The target is a type II toxin-antitoxin system death-on-curing family toxin from Coriobacteriia, or possibly one domain of it: MIRPIEPLDKETILEIHRRKIAHFGGLDGVRDEGLLEAALAQPWQGFGGTELYPSIEEKAARLGYEVISQHPFADGNKRTGAAVIGVLLRAHGYRFKPRTEEFYDMVYGIADGSKSYDDLVSFVRANALR

The starting design is an 85-residue minibinder: SIEIDPDFLADSKFFFLEILDAPHFETLSEGFDALAEKLGSNLERAAKAEGDTGFDKEDFKRRLYEHQPEFEEDFRVVQERRAAQ

The site is mostly helical. On one side, target A22, H23 and F24 lie near the basic K20 and R79. On the other are target R99, T100, E101, Y104, D105, V107 and Y108. The binder's helix 1 spans both patches, while helix 2 meets the first and helix 3 the second. Every structure and every effect on binding here is computed, not measured.

## Design 1: L17E

Binder L17, in helix 1, packs against target T100, E101 and Y104. What is the net effect of L17E?

Result: A large loss in predicted binding. The model cannot place this variant reliably, so its contacts are unknown. Glutamate probably fares badly because it replaces a nonpolar surface with negative charge beside target E101.

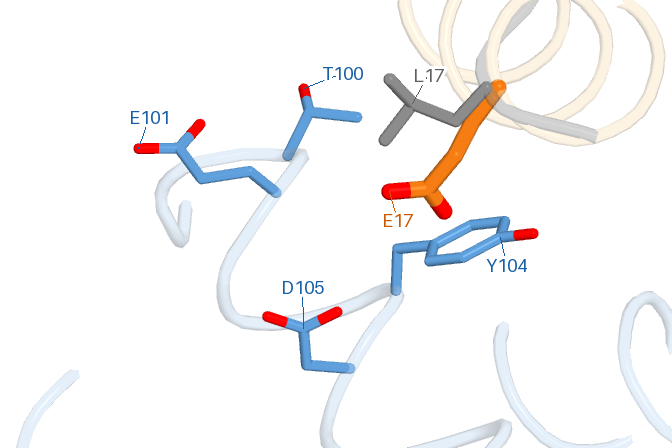
L17E is laid onto the earlier design's pose near target T100, E101, Y104 and D105, with the old side chain gray, the new one orange and target residues blue. Only one of the repeated predictions is pictured each time, with dashes for its possible hydrogen bonds; the text counts only contacts that most of the models share.

## Design 2: N42D

Binder N42, in helix 2, hydrogen-bonds to the backbone of target H23 and rests against H23 and F24. Is N42D worse than the running best?

Result: Yes, predicted binding is far worse, and no dependable pose emerges. Aspartate has nearly the same shape as asparagine, but it is charged and lacks the amide hydrogens, so it may be unable to satisfy the target backbone.

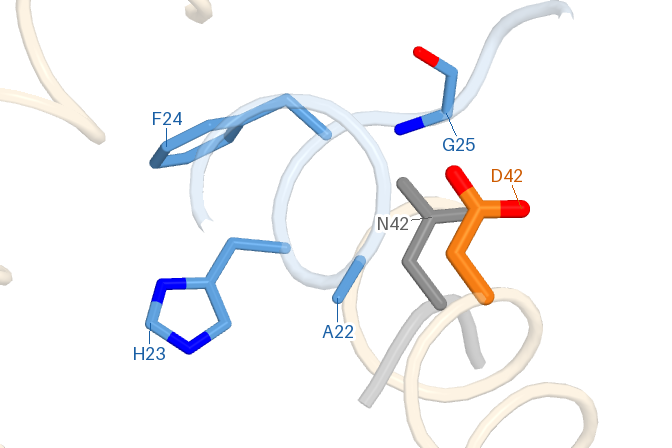
N42D is shown with target A22, H23, F24 and G25.

## Design 3: L17A

Return to binder L17, lying against target T100, E101 and Y104. How does L17A alter the interaction?

Result: The modelled interaction is greatly diminished. Alanine reaches only Y104, and neighboring contacts rearrange. Since both a charged and a small replacement do badly, the position seems to need leucine's nonpolar bulk.

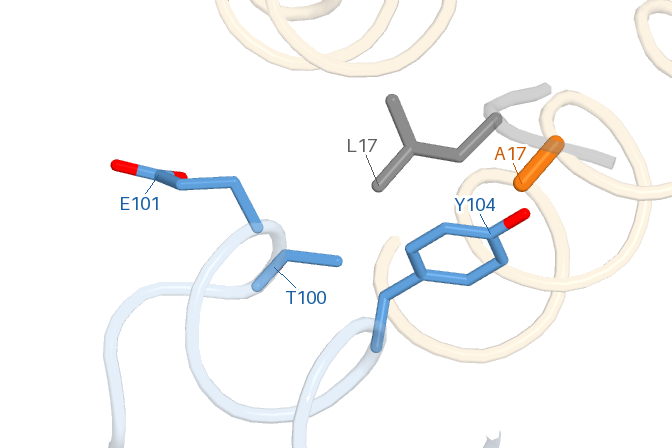
L17A is shown with target T100, E101 and Y104.

## Design 4: V77R

Binder V77, in helix 3, touches target E101. Suppose we introduce V77R: what happens to binding?

Result: Predicted binding decreases. The arginine forms a salt bridge with E101, but also comes close to the positive target R99, while binder F14 and E18 lose hold of target Y108. Repulsion and those losses may outweigh the new bridge.

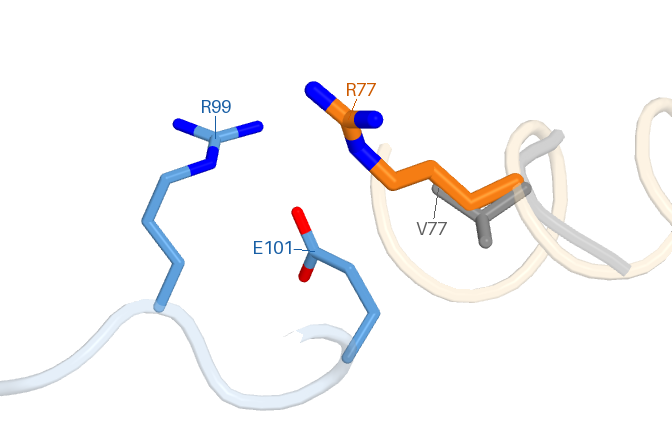
V77R is shown with target R99 and E101.

## Design 5: D74S

Binder D74, also in helix 3, sits close to target E101, which shares its negative charge. Should we prioritize D74S?

Result: Yes, predicted binding rises, and this becomes the running best. Serine settles against E101 and hydrogen-bonds to it, with a backbone hydrogen bond as well. Exchanging repulsion for attraction is the likely benefit, even though binder F8 and A46 slip away from target H23 and A22.

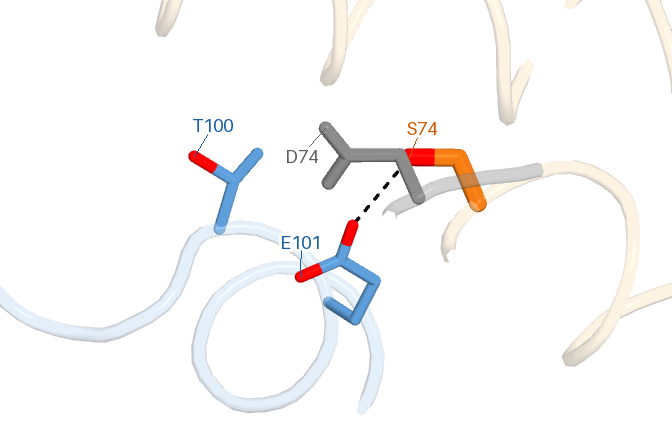
D74S is shown with target T100 and E101.

## Design 6: K13R

Binder K13, in helix 1, leans on target T100. What is the net effect of K13R?

Result: Essentially none on predicted binding, so the mutation is set aside. Arginine leans on T100 too, and one long, positive side chain apparently serves as well as the other.

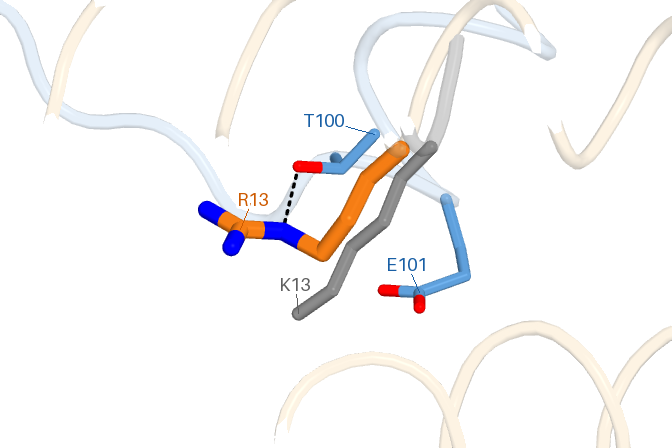
K13R is shown with target T100 and E101.

## Design 7: I2F, D7E and K13R

Binder I2, in the opening loop, has no steady target contact. In helix 1, D7 forms a salt bridge with target K97, and K13 touches target T100. Is the variant with I2F, D7E and K13R worse than the running best?

Result: No, it is predicted to bind better, and all three mutations are carried forward. F2 packs against target H23, E7 only grazes target K20 and R90, and R13 stays on T100. Binder F8 and A46 regain target H23 and A22. K13R alone made no difference, which points toward the other mutations or the combination, but none can be credited individually.

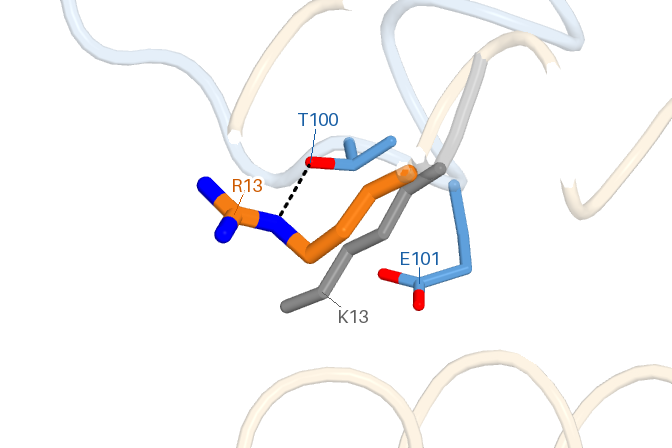
K13R, one of this design's mutations, is shown with target T100 and E101.

## Design 8: F15I, L43T and A46L

Binder F15, in helix 1, lies against target F24 and R79. In helix 2, L43 touches target H23 and A46 touches target A22. How do F15I, L43T and A46L together alter the interaction?

Result: The predicted interaction is much weaker. I15 keeps both partners and L46 reaches A22 and H23, but T43 makes no lasting contact, and binder F8 also loses H23. Disturbed packing around that histidine is plausible, though the blame cannot be divided.

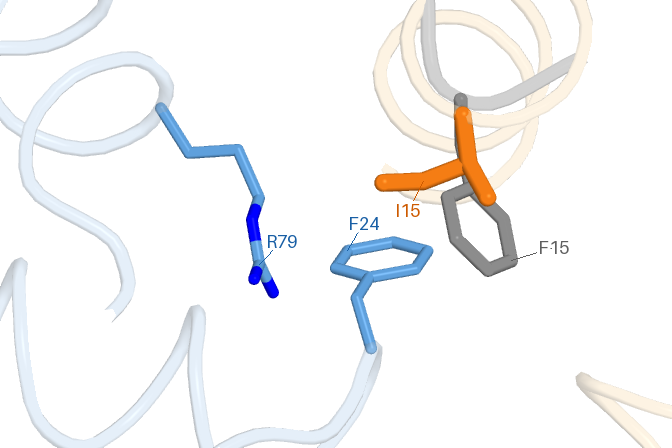
F15I, one of this design's mutations, is shown with target F24 and R79.

## Design 9: H24N

Binder H24 sits in a loop, with no steady target contact. If we introduce H24N, what happens to binding?

Result: Predicted binding stays about the same, and the mutation is not kept. Asparagine also stays clear of the target. Elsewhere, binder F8 gains target F24 and binder D21 loses its hydrogen bond to target Y104, to no evident net effect.

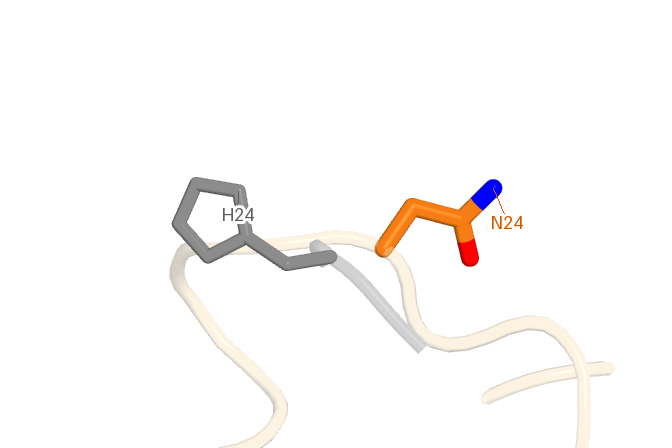
H24N is shown, with no target residue close enough to draw.

## Design 10: F8E, D11N and F15L

In binder helix 1, F8 touches target H23, D11 forms a salt bridge with target K20 and touches target F24, and F15 meets target F24 and R79. Should we prioritize F8E, D11N and F15L together?

Result: No, predicted binding falls steeply, and the pose becomes too uncertain to read. The mutations remove aromatic rings and the charge that paired with K20. Any of these losses could matter.

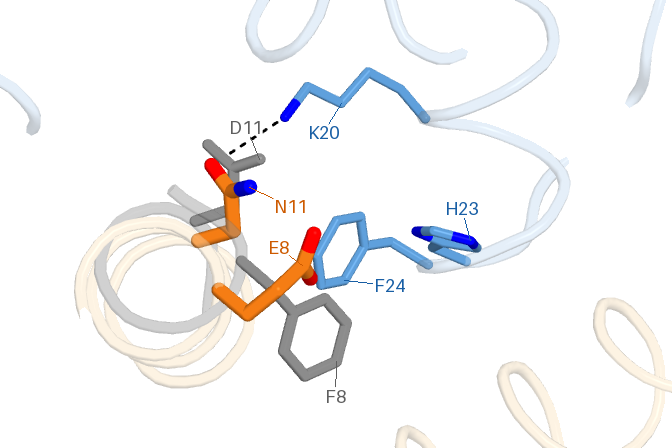
D11N and F8E are shown with target K20, H23 and F24.

## Design 11: E18L

Binder E18, in helix 1, forms a salt bridge with target R79, hydrogen-bonds to target Y108 and packs against both Y108 and Y104. What is the net effect of E18L?

Result: A large loss in computed binding. Leucine touches target K78 and Y104, but can make neither the salt bridge nor the hydrogen bond. Despite its aromatic neighbors, this position appears to need a carboxylate.

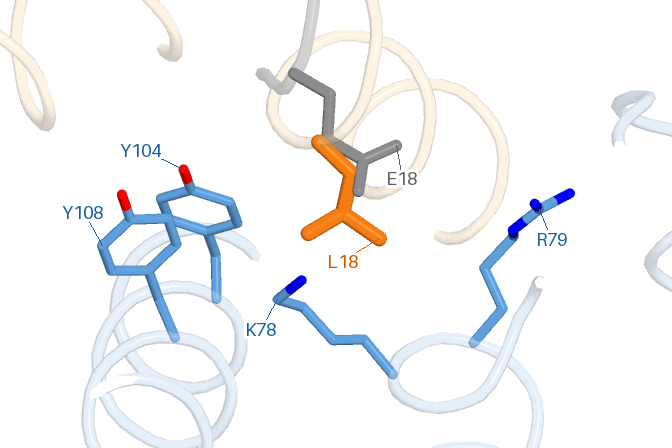
E18L is shown with target K78, R79, Y104 and Y108.

## Design 12: F8V

Binder F8 rests against target H23. Is F8V worse than the running best?

Result: Yes, its predicted binding is worse. Valine still touches H23, and binder E7 gains salt bridges with target R19 and K20. However, binder F2, F14 and F15 lose target H23, Y108 and R79, respectively. The larger ring may help seat the surrounding side chains.

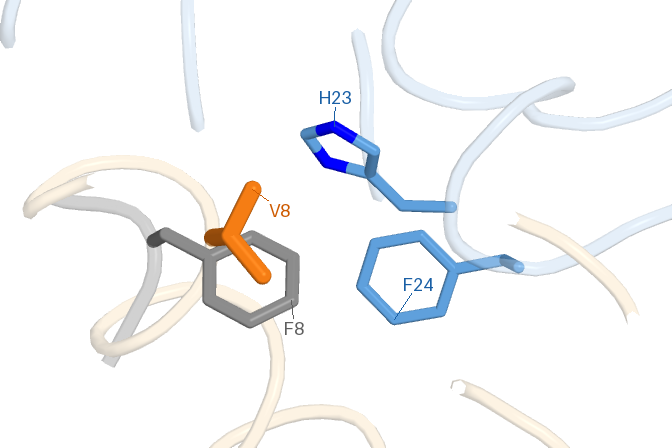
F8V is shown with target H23 and F24.

## Design 13: P23A

Binder P23, in the loop after helix 1, makes no steady contact with the target. How does P23A alter the interaction?

Result: The predicted interaction is enhanced, and P23A joins the running best. Alanine does not engage the target either, but nearby binder D21 now packs against target Y104. Removing proline's backbone constraint might let the end of the helix settle, though the contacts alone do not establish why.

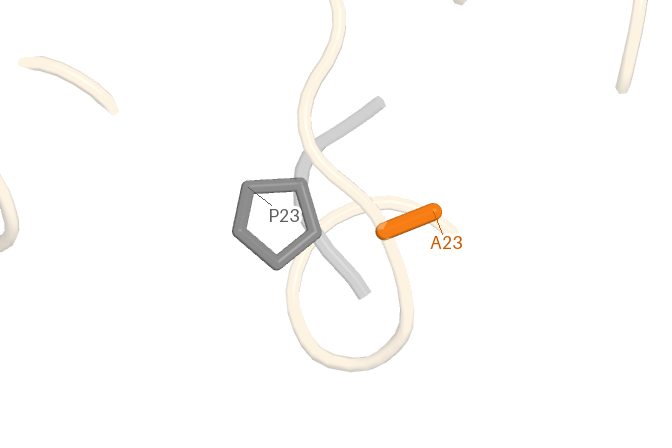
P23A is shown, with no target residue close enough to draw.

## Design 14: R81L

Binder R81, in helix 3, forms a salt bridge with target D105. Suppose we introduce R81L: what happens to binding?

Result: Binding is predicted to decrease. Leucine finds no steady partner, and binder R13 loses a hydrogen bond that it makes to target T100 in the running best. Arginine's reach and charge probably help secure this edge.

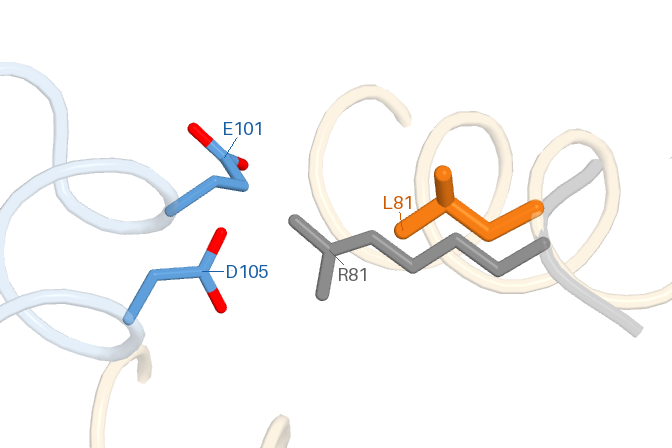
R81L is shown with target E101 and D105.

## Design 15: F15Y

Binder F15 packs against target F24 and R79. Should we prioritize F15Y, which adds only a hydroxyl?

Result: No, predicted binding falls sharply. Tyrosine keeps both partners and adds a hydrogen bond to the backbone of target F24. Yet binder L17 loses target T100 and E101, and binder D21 no longer packs against target Y104. Accommodating the hydroxyl may shift helix 1, a cost that new helix 3 contacts do not appear to repay.

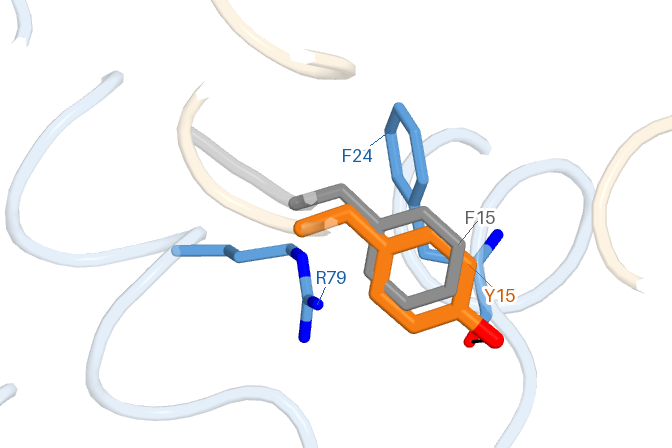
F15Y is shown with target F24 and R79.

## Design 16: R13M, F15L and E18D

Binder R13 hydrogen-bonds to target T100, F15 meets target F24 and R79, and E18 engages target R79, Y104 and Y108. What is the net effect of R13M, F15L and E18D?

Result: A large predicted loss. M13 touches T100 without the hydrogen bond, and L15 keeps only F24. D18 retains the R79 salt bridge and hydrogen-bonds to both tyrosines, but binder F8, F14 and L17 each lose a contact. Looser packing may be responsible, though no single mutation is isolated.

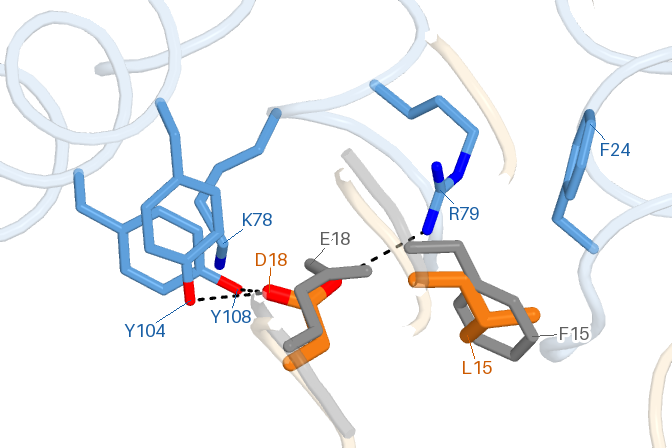
E18D and F15L are shown with target F24, K78, R79, Y104 and Y108.

## What the target wants

The overall best is design 13, which carries I2F, D7E, K13R, P23A and D74S: SFEIDPEFLADSRFFFLEILDAAHFETLSEGFDALAEKLGSNLERAAKAEGDTGFDKEDFKRRLYEHQPEFEESFRVVQERRAAQ

It has a confidently modelled interface and is predicted to bind far better than the start.

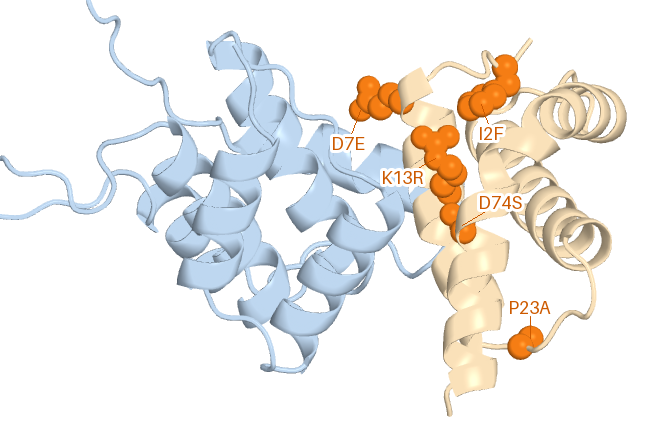
The final complex has the target in pale blue and the binder in pale orange, with side chains that differ from the start as orange spheres.

The predictions favor a closely fitted helix 1, with leucine at binder position 17 against target Y104, phenylalanine at 8 and 15 against target H23 and F24, and glutamate at 18 for target R79 and Y108. Binder F14 and the bridge from binder D11 to target K20 also belong to this interface, though neither is tested alone.

Around that core, the predictions favor a neutral amide at binder 42, a small hydrogen-bonding residue at 74 beside target E101, valine over arginine at 77, and a positive side chain at 81 for target D105. Alanine is preferred to proline at binder 23, while 13 accepts lysine or arginine.

The changes to avoid, on these predictions, are placing like charges together, shrinking the nonpolar side chains at binder 8 and 17, and stripping the charge from 18 or 81. A new hydrogen bond or salt bridge is no guarantee of a gain when established packing is lost along with it.